# Design review: a minibinder against a DUF434 domain protein

The target, a DUF434 domain-containing protein from a Bacteroidota bacterium: MNKLSGQFISAIHDYQYLMERHYAEKSTLKLVSDRYALSGEERSVLFRGVITKEVVKKRKNKLIARPESGSSFIIDGYNVIRTVGSYLTGNLVFVAMDGFIRDVSEIHKKSVKDDIVFRAVDLILVTLKSLQPINVLFYLDMPVSKSGELADYISRSLSSQELTGNAETVHSPDHHLKKAEMGIVCTSDSVIIDECHLSVFDLARRTLDLHFSPEFICLTDST

The starting binder, a 94-residue miniprotein: MSGLSEEELLSLPDRARSSQRLRARIKRLIYVMAYNSDDFPEGSEAKRRFDEILEELKELEESIGKDFDEYSEEEWERVVAVLERAYEILKKYM

The binder began with its second helix against the target. Binder A24, K27, R28 and Y31 gathered around target F212, while R28, Y31, V32 and Y35 followed the target stretch from Y87 to N91. Farther along, binder N36, D38 and D39 made polar contacts with target K110 and K113.

All structures here were computed, and the effect of each mutation was inferred from those models, not measured. Each step was compared with the parent, the best design up to that point.

## 1. Position 31

Put simply, Y to L at position 31 was predicted to make the binder stick less tightly. Y31 had rested against target L88, R119 and F212, and with leucine the model could not place the binder reliably. The shorter side chain may have covered that patch less well. The parent was kept.

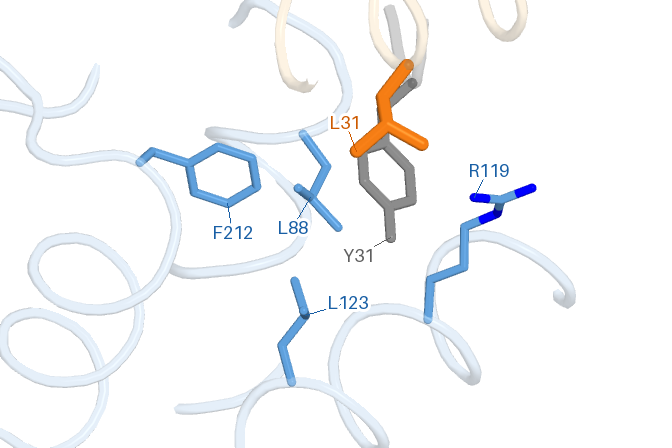
Y to L at position 31 near target L88, R119, L123 and F212, with the old side chain in gray, the new one in orange and target residues in blue. Throughout, dashed lines are the polar contacts of just the one model drawn; only those that persist from model to model count as bonds in the text.

## 2. Positions 2, 27 and 36

Carrying S to E at position 2, K to E at position 27 and N to Y at position 36, the binder was impaired in predicted binding. S2 had grazed target E41 and G90 to L92, K27 had leaned on target F212, and N36 had hydrogen-bonded to target K110. The variant had no dependable pose and was dropped. Repulsion between the new E2 and target E41 was one possibility, but no mutation could be blamed individually.

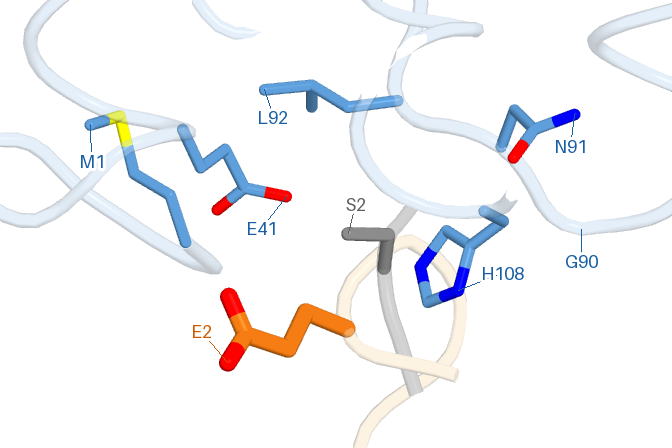
S to E at position 2, with target E41, G90, N91 and L92.

## 3. Positions 2, 28 and 32

Given S to G at position 2, R to K at position 28 and V to F at position 32, the binder was expected to bind far worse. S2 had made only glancing contact. R28, however, had hydrogen-bonded to the backbone of target Y87 and N91 and lain against Y87 and F212. V32 had sat on target T89 and G90, with a backbone hydrogen bond to L88.

The variant's placement was uncertain, and it was discarded. Lysine lacks arginine's broad hydrogen-bonding group, and phenylalanine may have been too bulky so near the target backbone. Either could have contributed.

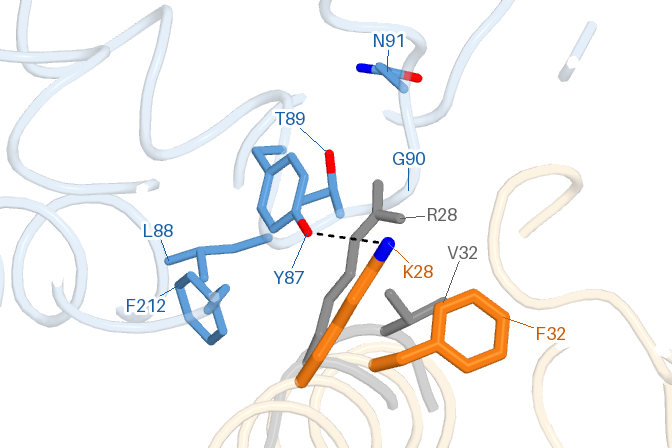
R to K at position 28 and V to F at position 32, with target Y87 to N91 and F212.

## 4. Position 13

Next came P to A at position 13, which left predicted binding about the same. Neither residue in this binder loop held a steady contact with the target. The parent stayed.

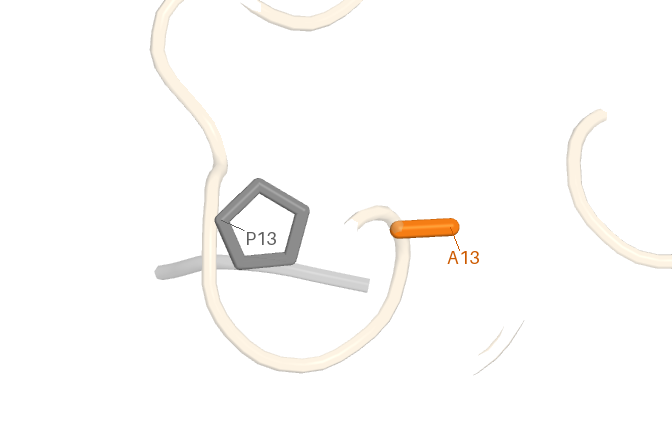
P to A at position 13, with the old binder laid onto the new pose and no target residue close enough to draw.

## 5. Position 31

Modelled binding under Y to R at position 31 was impaired. No convincing pose emerged, and tyrosine was retained. Arginine would have put a positive charge beside target R119 and the nonpolar L88 and F212, plausibly a poor match for both.

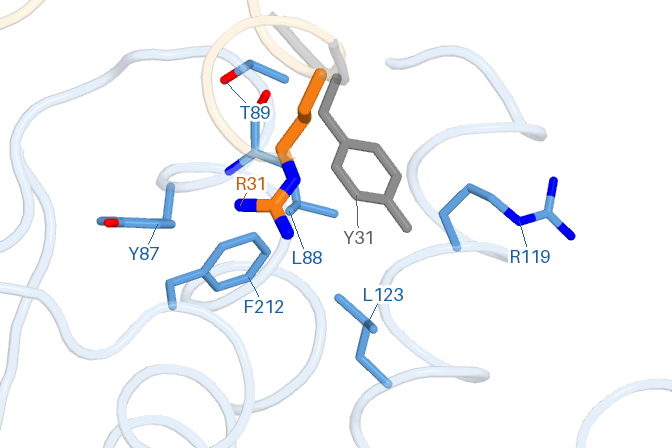
Y to R at position 31, laid onto the parent's pose, with target L88, R119, L123 and F212.

## 6. Positions 24, 28 and 35

According to the prediction, A to H at position 24, R to Q at position 28 and Y to F at position 35 made the binder far worse at holding the target. A24 had nestled against target F212, R28 had bonded to the target backbone, and Y35 had covered target T89 and I116. The variant could not be positioned with confidence and was set aside. Added bulk at 24, shorter reach at 28 and the missing hydroxyl at 35 could not be separated as causes.

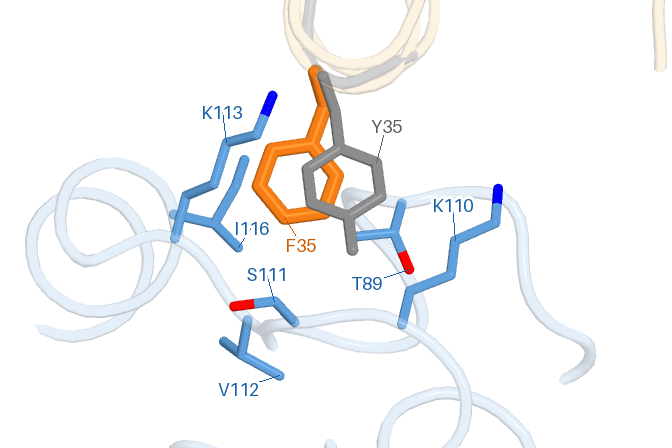
Y to F at position 35, laid onto the parent's pose, with target T89, K110, K113 and I116.

## 7. Position 24

In short, A to V at position 24 was predicted to loosen the binder's grip greatly. Alanine's methyl group had met target F212 directly, whereas valine gave no trustworthy pose and was rejected. This lone mutation suggested there was little room here, which also fitted the result with histidine in step 6.

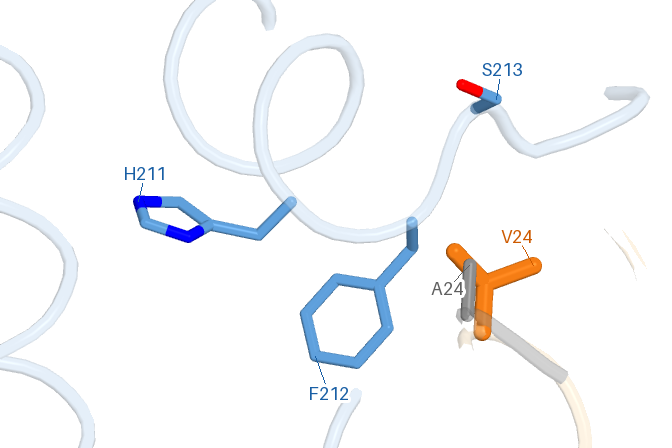
A to V at position 24, with target H211, F212 and S213.

## 8. Position 31

With Y to K at position 31, the binder fell far below the parent in computed binding. The model found no settled arrangement to replace tyrosine's packing. As with arginine, a positive charge near target R119 and its nonpolar neighbours was a likely liability. The parent stood.

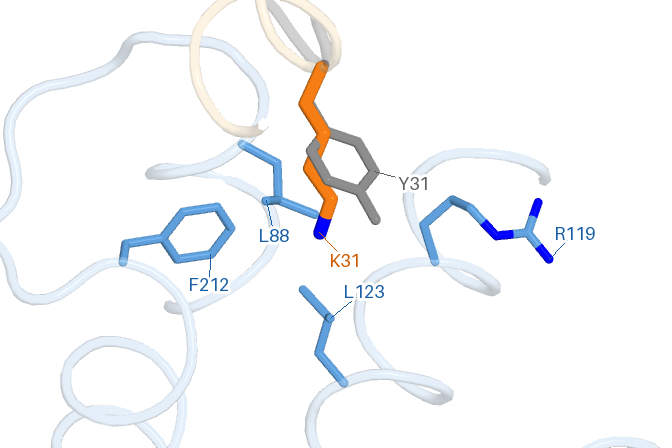
Y to K at position 31, laid onto the parent's pose, with target L88, R119, L123 and F212.

## 9. Position 31

Given Y to N at position 31, the binder was expected to bind far worse. The pose was again unreliable, and the mutation was dropped. Asparagine is neutral, so charge could not explain every loss here. A short, polar side chain probably offered target L88 and F212 too little nonpolar surface.

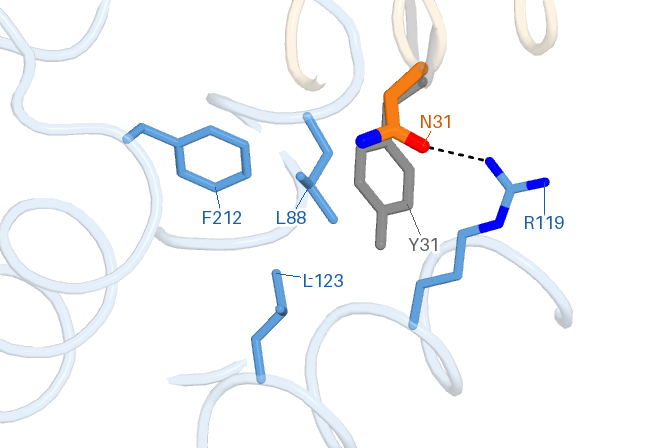
Y to N at position 31, with target L88, R119, L123 and F212.

## 10. Position 94

This step made M to L at position 94, with essentially no effect on predicted binding. The binder's last residue had no lasting target contact in either form. A backbone hydrogen bond appeared elsewhere, between binder S2 and target M1, without evident benefit. The parent remained.

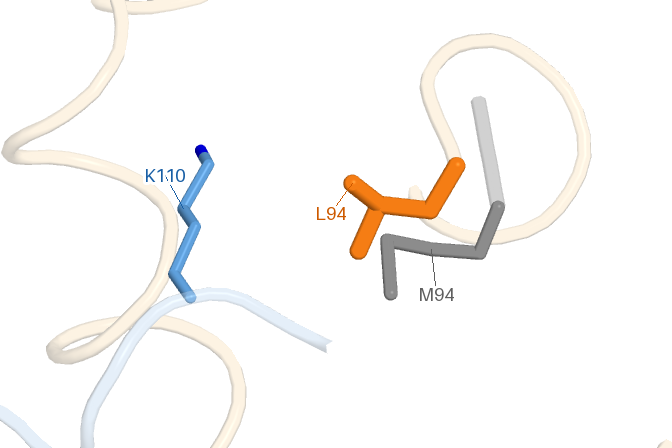
M to L at position 94, with target K110.

## 11. Positions 2, 8 and 31

Predicted binding under S to A at position 2, E to D at position 8 and Y to I at position 31 was preserved. A2 still brushed target G90 and N91. D8 lay near the like charge of target E215, which E8 had only skimmed. I31 kept tyrosine's contacts with target L88, R119 and F212.

An aromatic ring therefore seemed dispensable, at least alongside these other mutations. The contacts did not explain why isoleucine was tolerated when leucine was not. With no gain, the parent was kept.

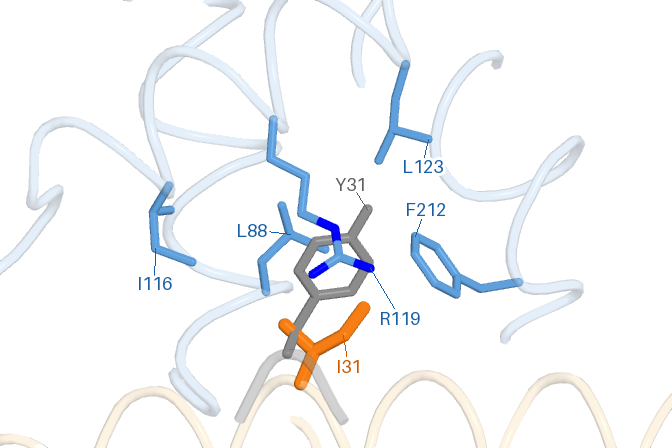
Y to I at position 31, with target L88, I116, R119, L123 and F212.

## 12. Position 31

The model indicated that Y to V at position 31 made the binder worse at holding the target. Its pose was doubtful, and tyrosine stayed. Valine branches like isoleucine but has one carbon fewer, so it may have fallen short of the patch. Size and shape both appeared to matter.

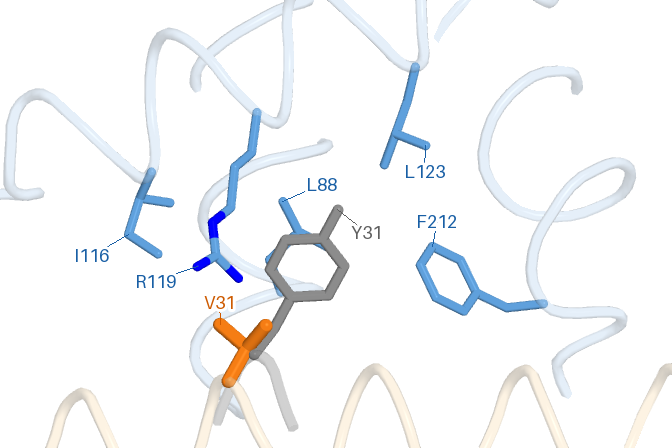
Y to V at position 31, with target L88, I116, R119, L123 and F212.

## 13. Position 5

Put simply, S to G at position 5 was predicted to make the binder stick far more tightly. S5, in the first helix, had made no steady target contact. With glycine the pose shifted, and the backbones of binder G5 and L4 both hydrogen-bonded to target E41. Binder L4 also settled against target L92 and I217.

Losing the side chain may have let the backbone turn or approach closely enough to form this additional anchor. The variant became the parent.

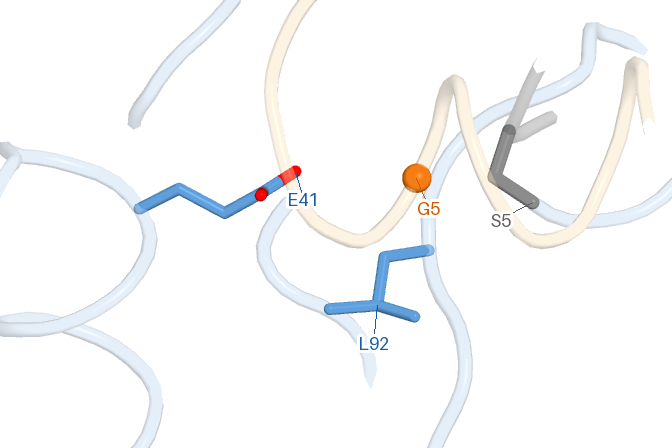
S to G at position 5, with the old binder laid onto the new pose, beside target E41 and L92.

## 14. Position 39

Carrying D to Q at position 39, the binder was improved in predicted binding. D39 had formed salt bridges with target K110 and K113, whereas Q39 only grazed K113. Elsewhere, binder L9 came to rest on target G90, and binder D38 ended up near the like charge of target D115.

Exposed salt bridges often contribute little because water competes for the charges, but the contacts did not clearly explain the gain. Q39 was carried forward.

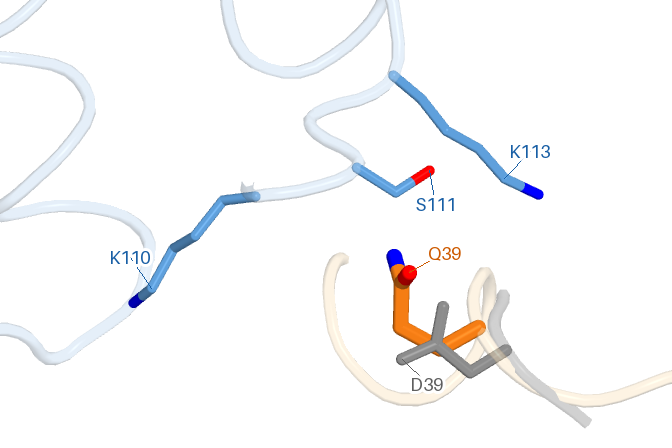
D to Q at position 39, with target K110, S111 and K113.

## 15. Positions 4, 7 and 21

Given L to V at position 4, E to F at position 7 and R to H at position 21, the binder was expected to bind worse. V4 kept contact with target L92 and I217 and added F8 and E42, but lost the backbone bond to E41. F7 reached target I217, where E7 had made no steady contact. H21 still lay against target E215, without arginine's salt bridge.

The added packing may not have repaid the lost polar bonds, though the mutations were not tested separately. The parent was retained.

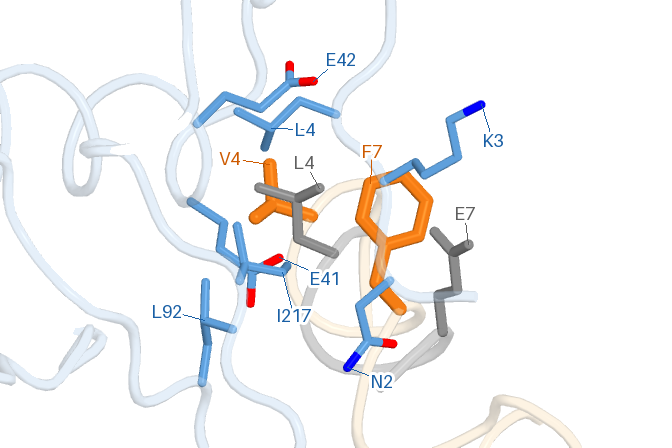
L to V at position 4 and E to F at position 7, with target E41, E42, L92 and I217.

## 16. Positions 20, 24 and 36

This step combined Q to R at position 20, A to G at position 24 and N to L at position 36, which helped predicted binding. R20 lay against target S213, a contact Q20 had lacked. G24 only skimmed target H211 and F212, where alanine had packed on F212. N36 had by now lost its steady target contact, and L36 made none either. Binder L4 additionally reached target F8.

Glycine fitted the idea of limited room at 24, but no single mutation could take the credit. All three entered the new parent.

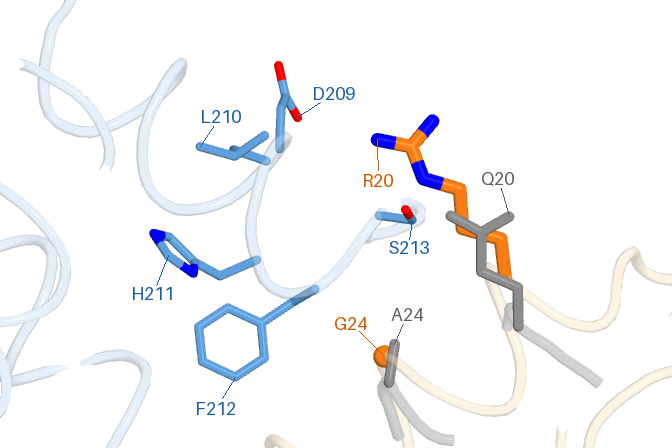
A to G at position 24 and Q to R at position 20, with target H211, F212 and S213.

## 17. Position 39

Modelled binding under Q to D at position 39 was about unchanged. The reversal restored a salt bridge with target K113, and binder R17 gained contact with target E215. The advantage of glutamine in step 14 thus seemed to depend on the rest of the design. Q39 stayed.

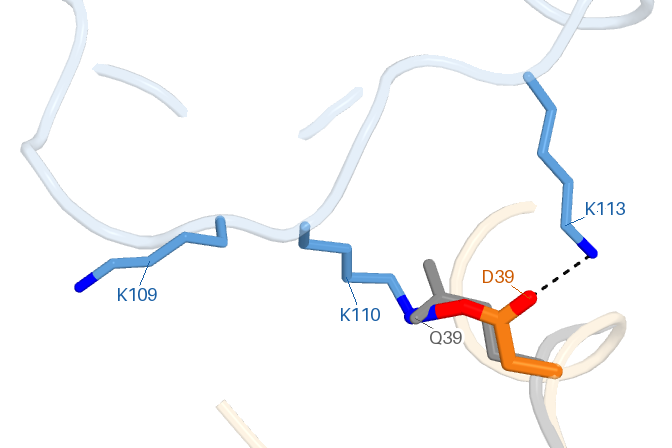
Q to D at position 39, with target K109, K110 and K113.

## 18. Position 78

According to the prediction, R to K at position 78 made the binder no better or worse at holding the target. This fourth-helix position had no steady target contact with either residue, and the parent was kept.

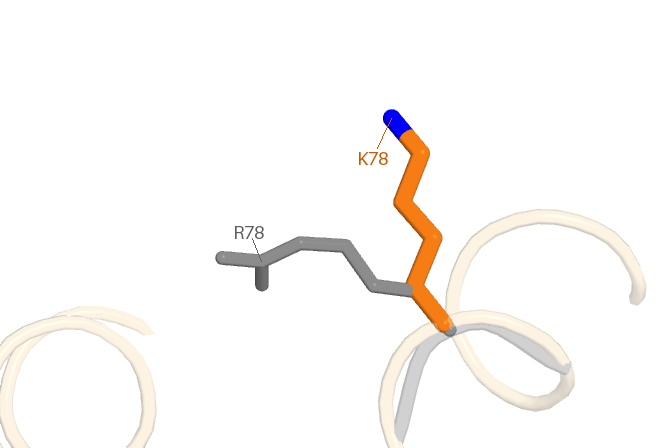
R to K at position 78, with no target residue close enough to draw.

## The best design

The best design came from step 16 and carried G5, R20, G24, L36 and Q39. Its modelled interface was confident, and its predicted binding was far better than at the start.

Its sequence: MSGLGEEELLSLPDRARSSRRLRGRIKRLIYVMAYLSDQFPEGSEAKRRFDEILEELKELEESIGKDFDEYSEEEWERVVAVLERAYEILKKYM

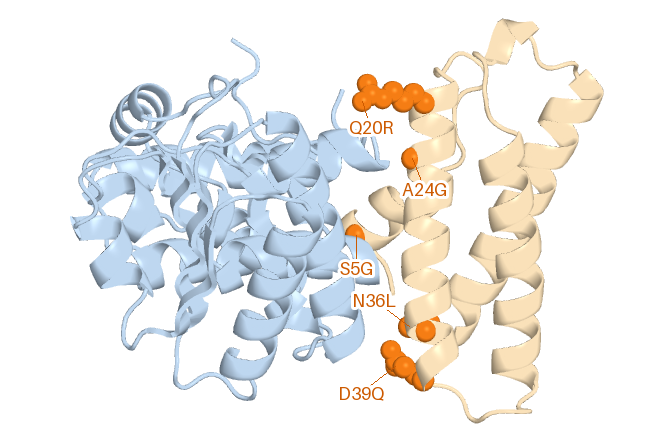
The whole final complex, with the target in pale blue, the binder in pale orange and side chains that differ from the start as orange spheres.

## What the target wanted

The predictions favored a helix laid across target F212 and Y87 to N91. Binder Y31 supplied a large, uncharged side chain against target L88, R119 and F212. Isoleucine was tolerated there in combination, while leucine, valine, asparagine, lysine and arginine were disfavored. Position 24 suited alanine or glycine, with larger residues best avoided. Binder K27, R28, V32 and Y35 completed this face, with R28 and V32 bonding to the target backbone. They looked worth keeping, although they were only changed in groups.

The models also favored an anchor near the binder's N terminus. G5 and L4 offered their backbones to target E41, and the L4 side chain sat among target F8, E42, L92 and I217. Binder R17 and R21 paired positive charges with target E215, and R20 rested on target S213.

Salt bridges from position 39 to the target's lysines brought no predicted advantage, nor did the mutations at positions 13, 78 and 94, which lacked steady target contact.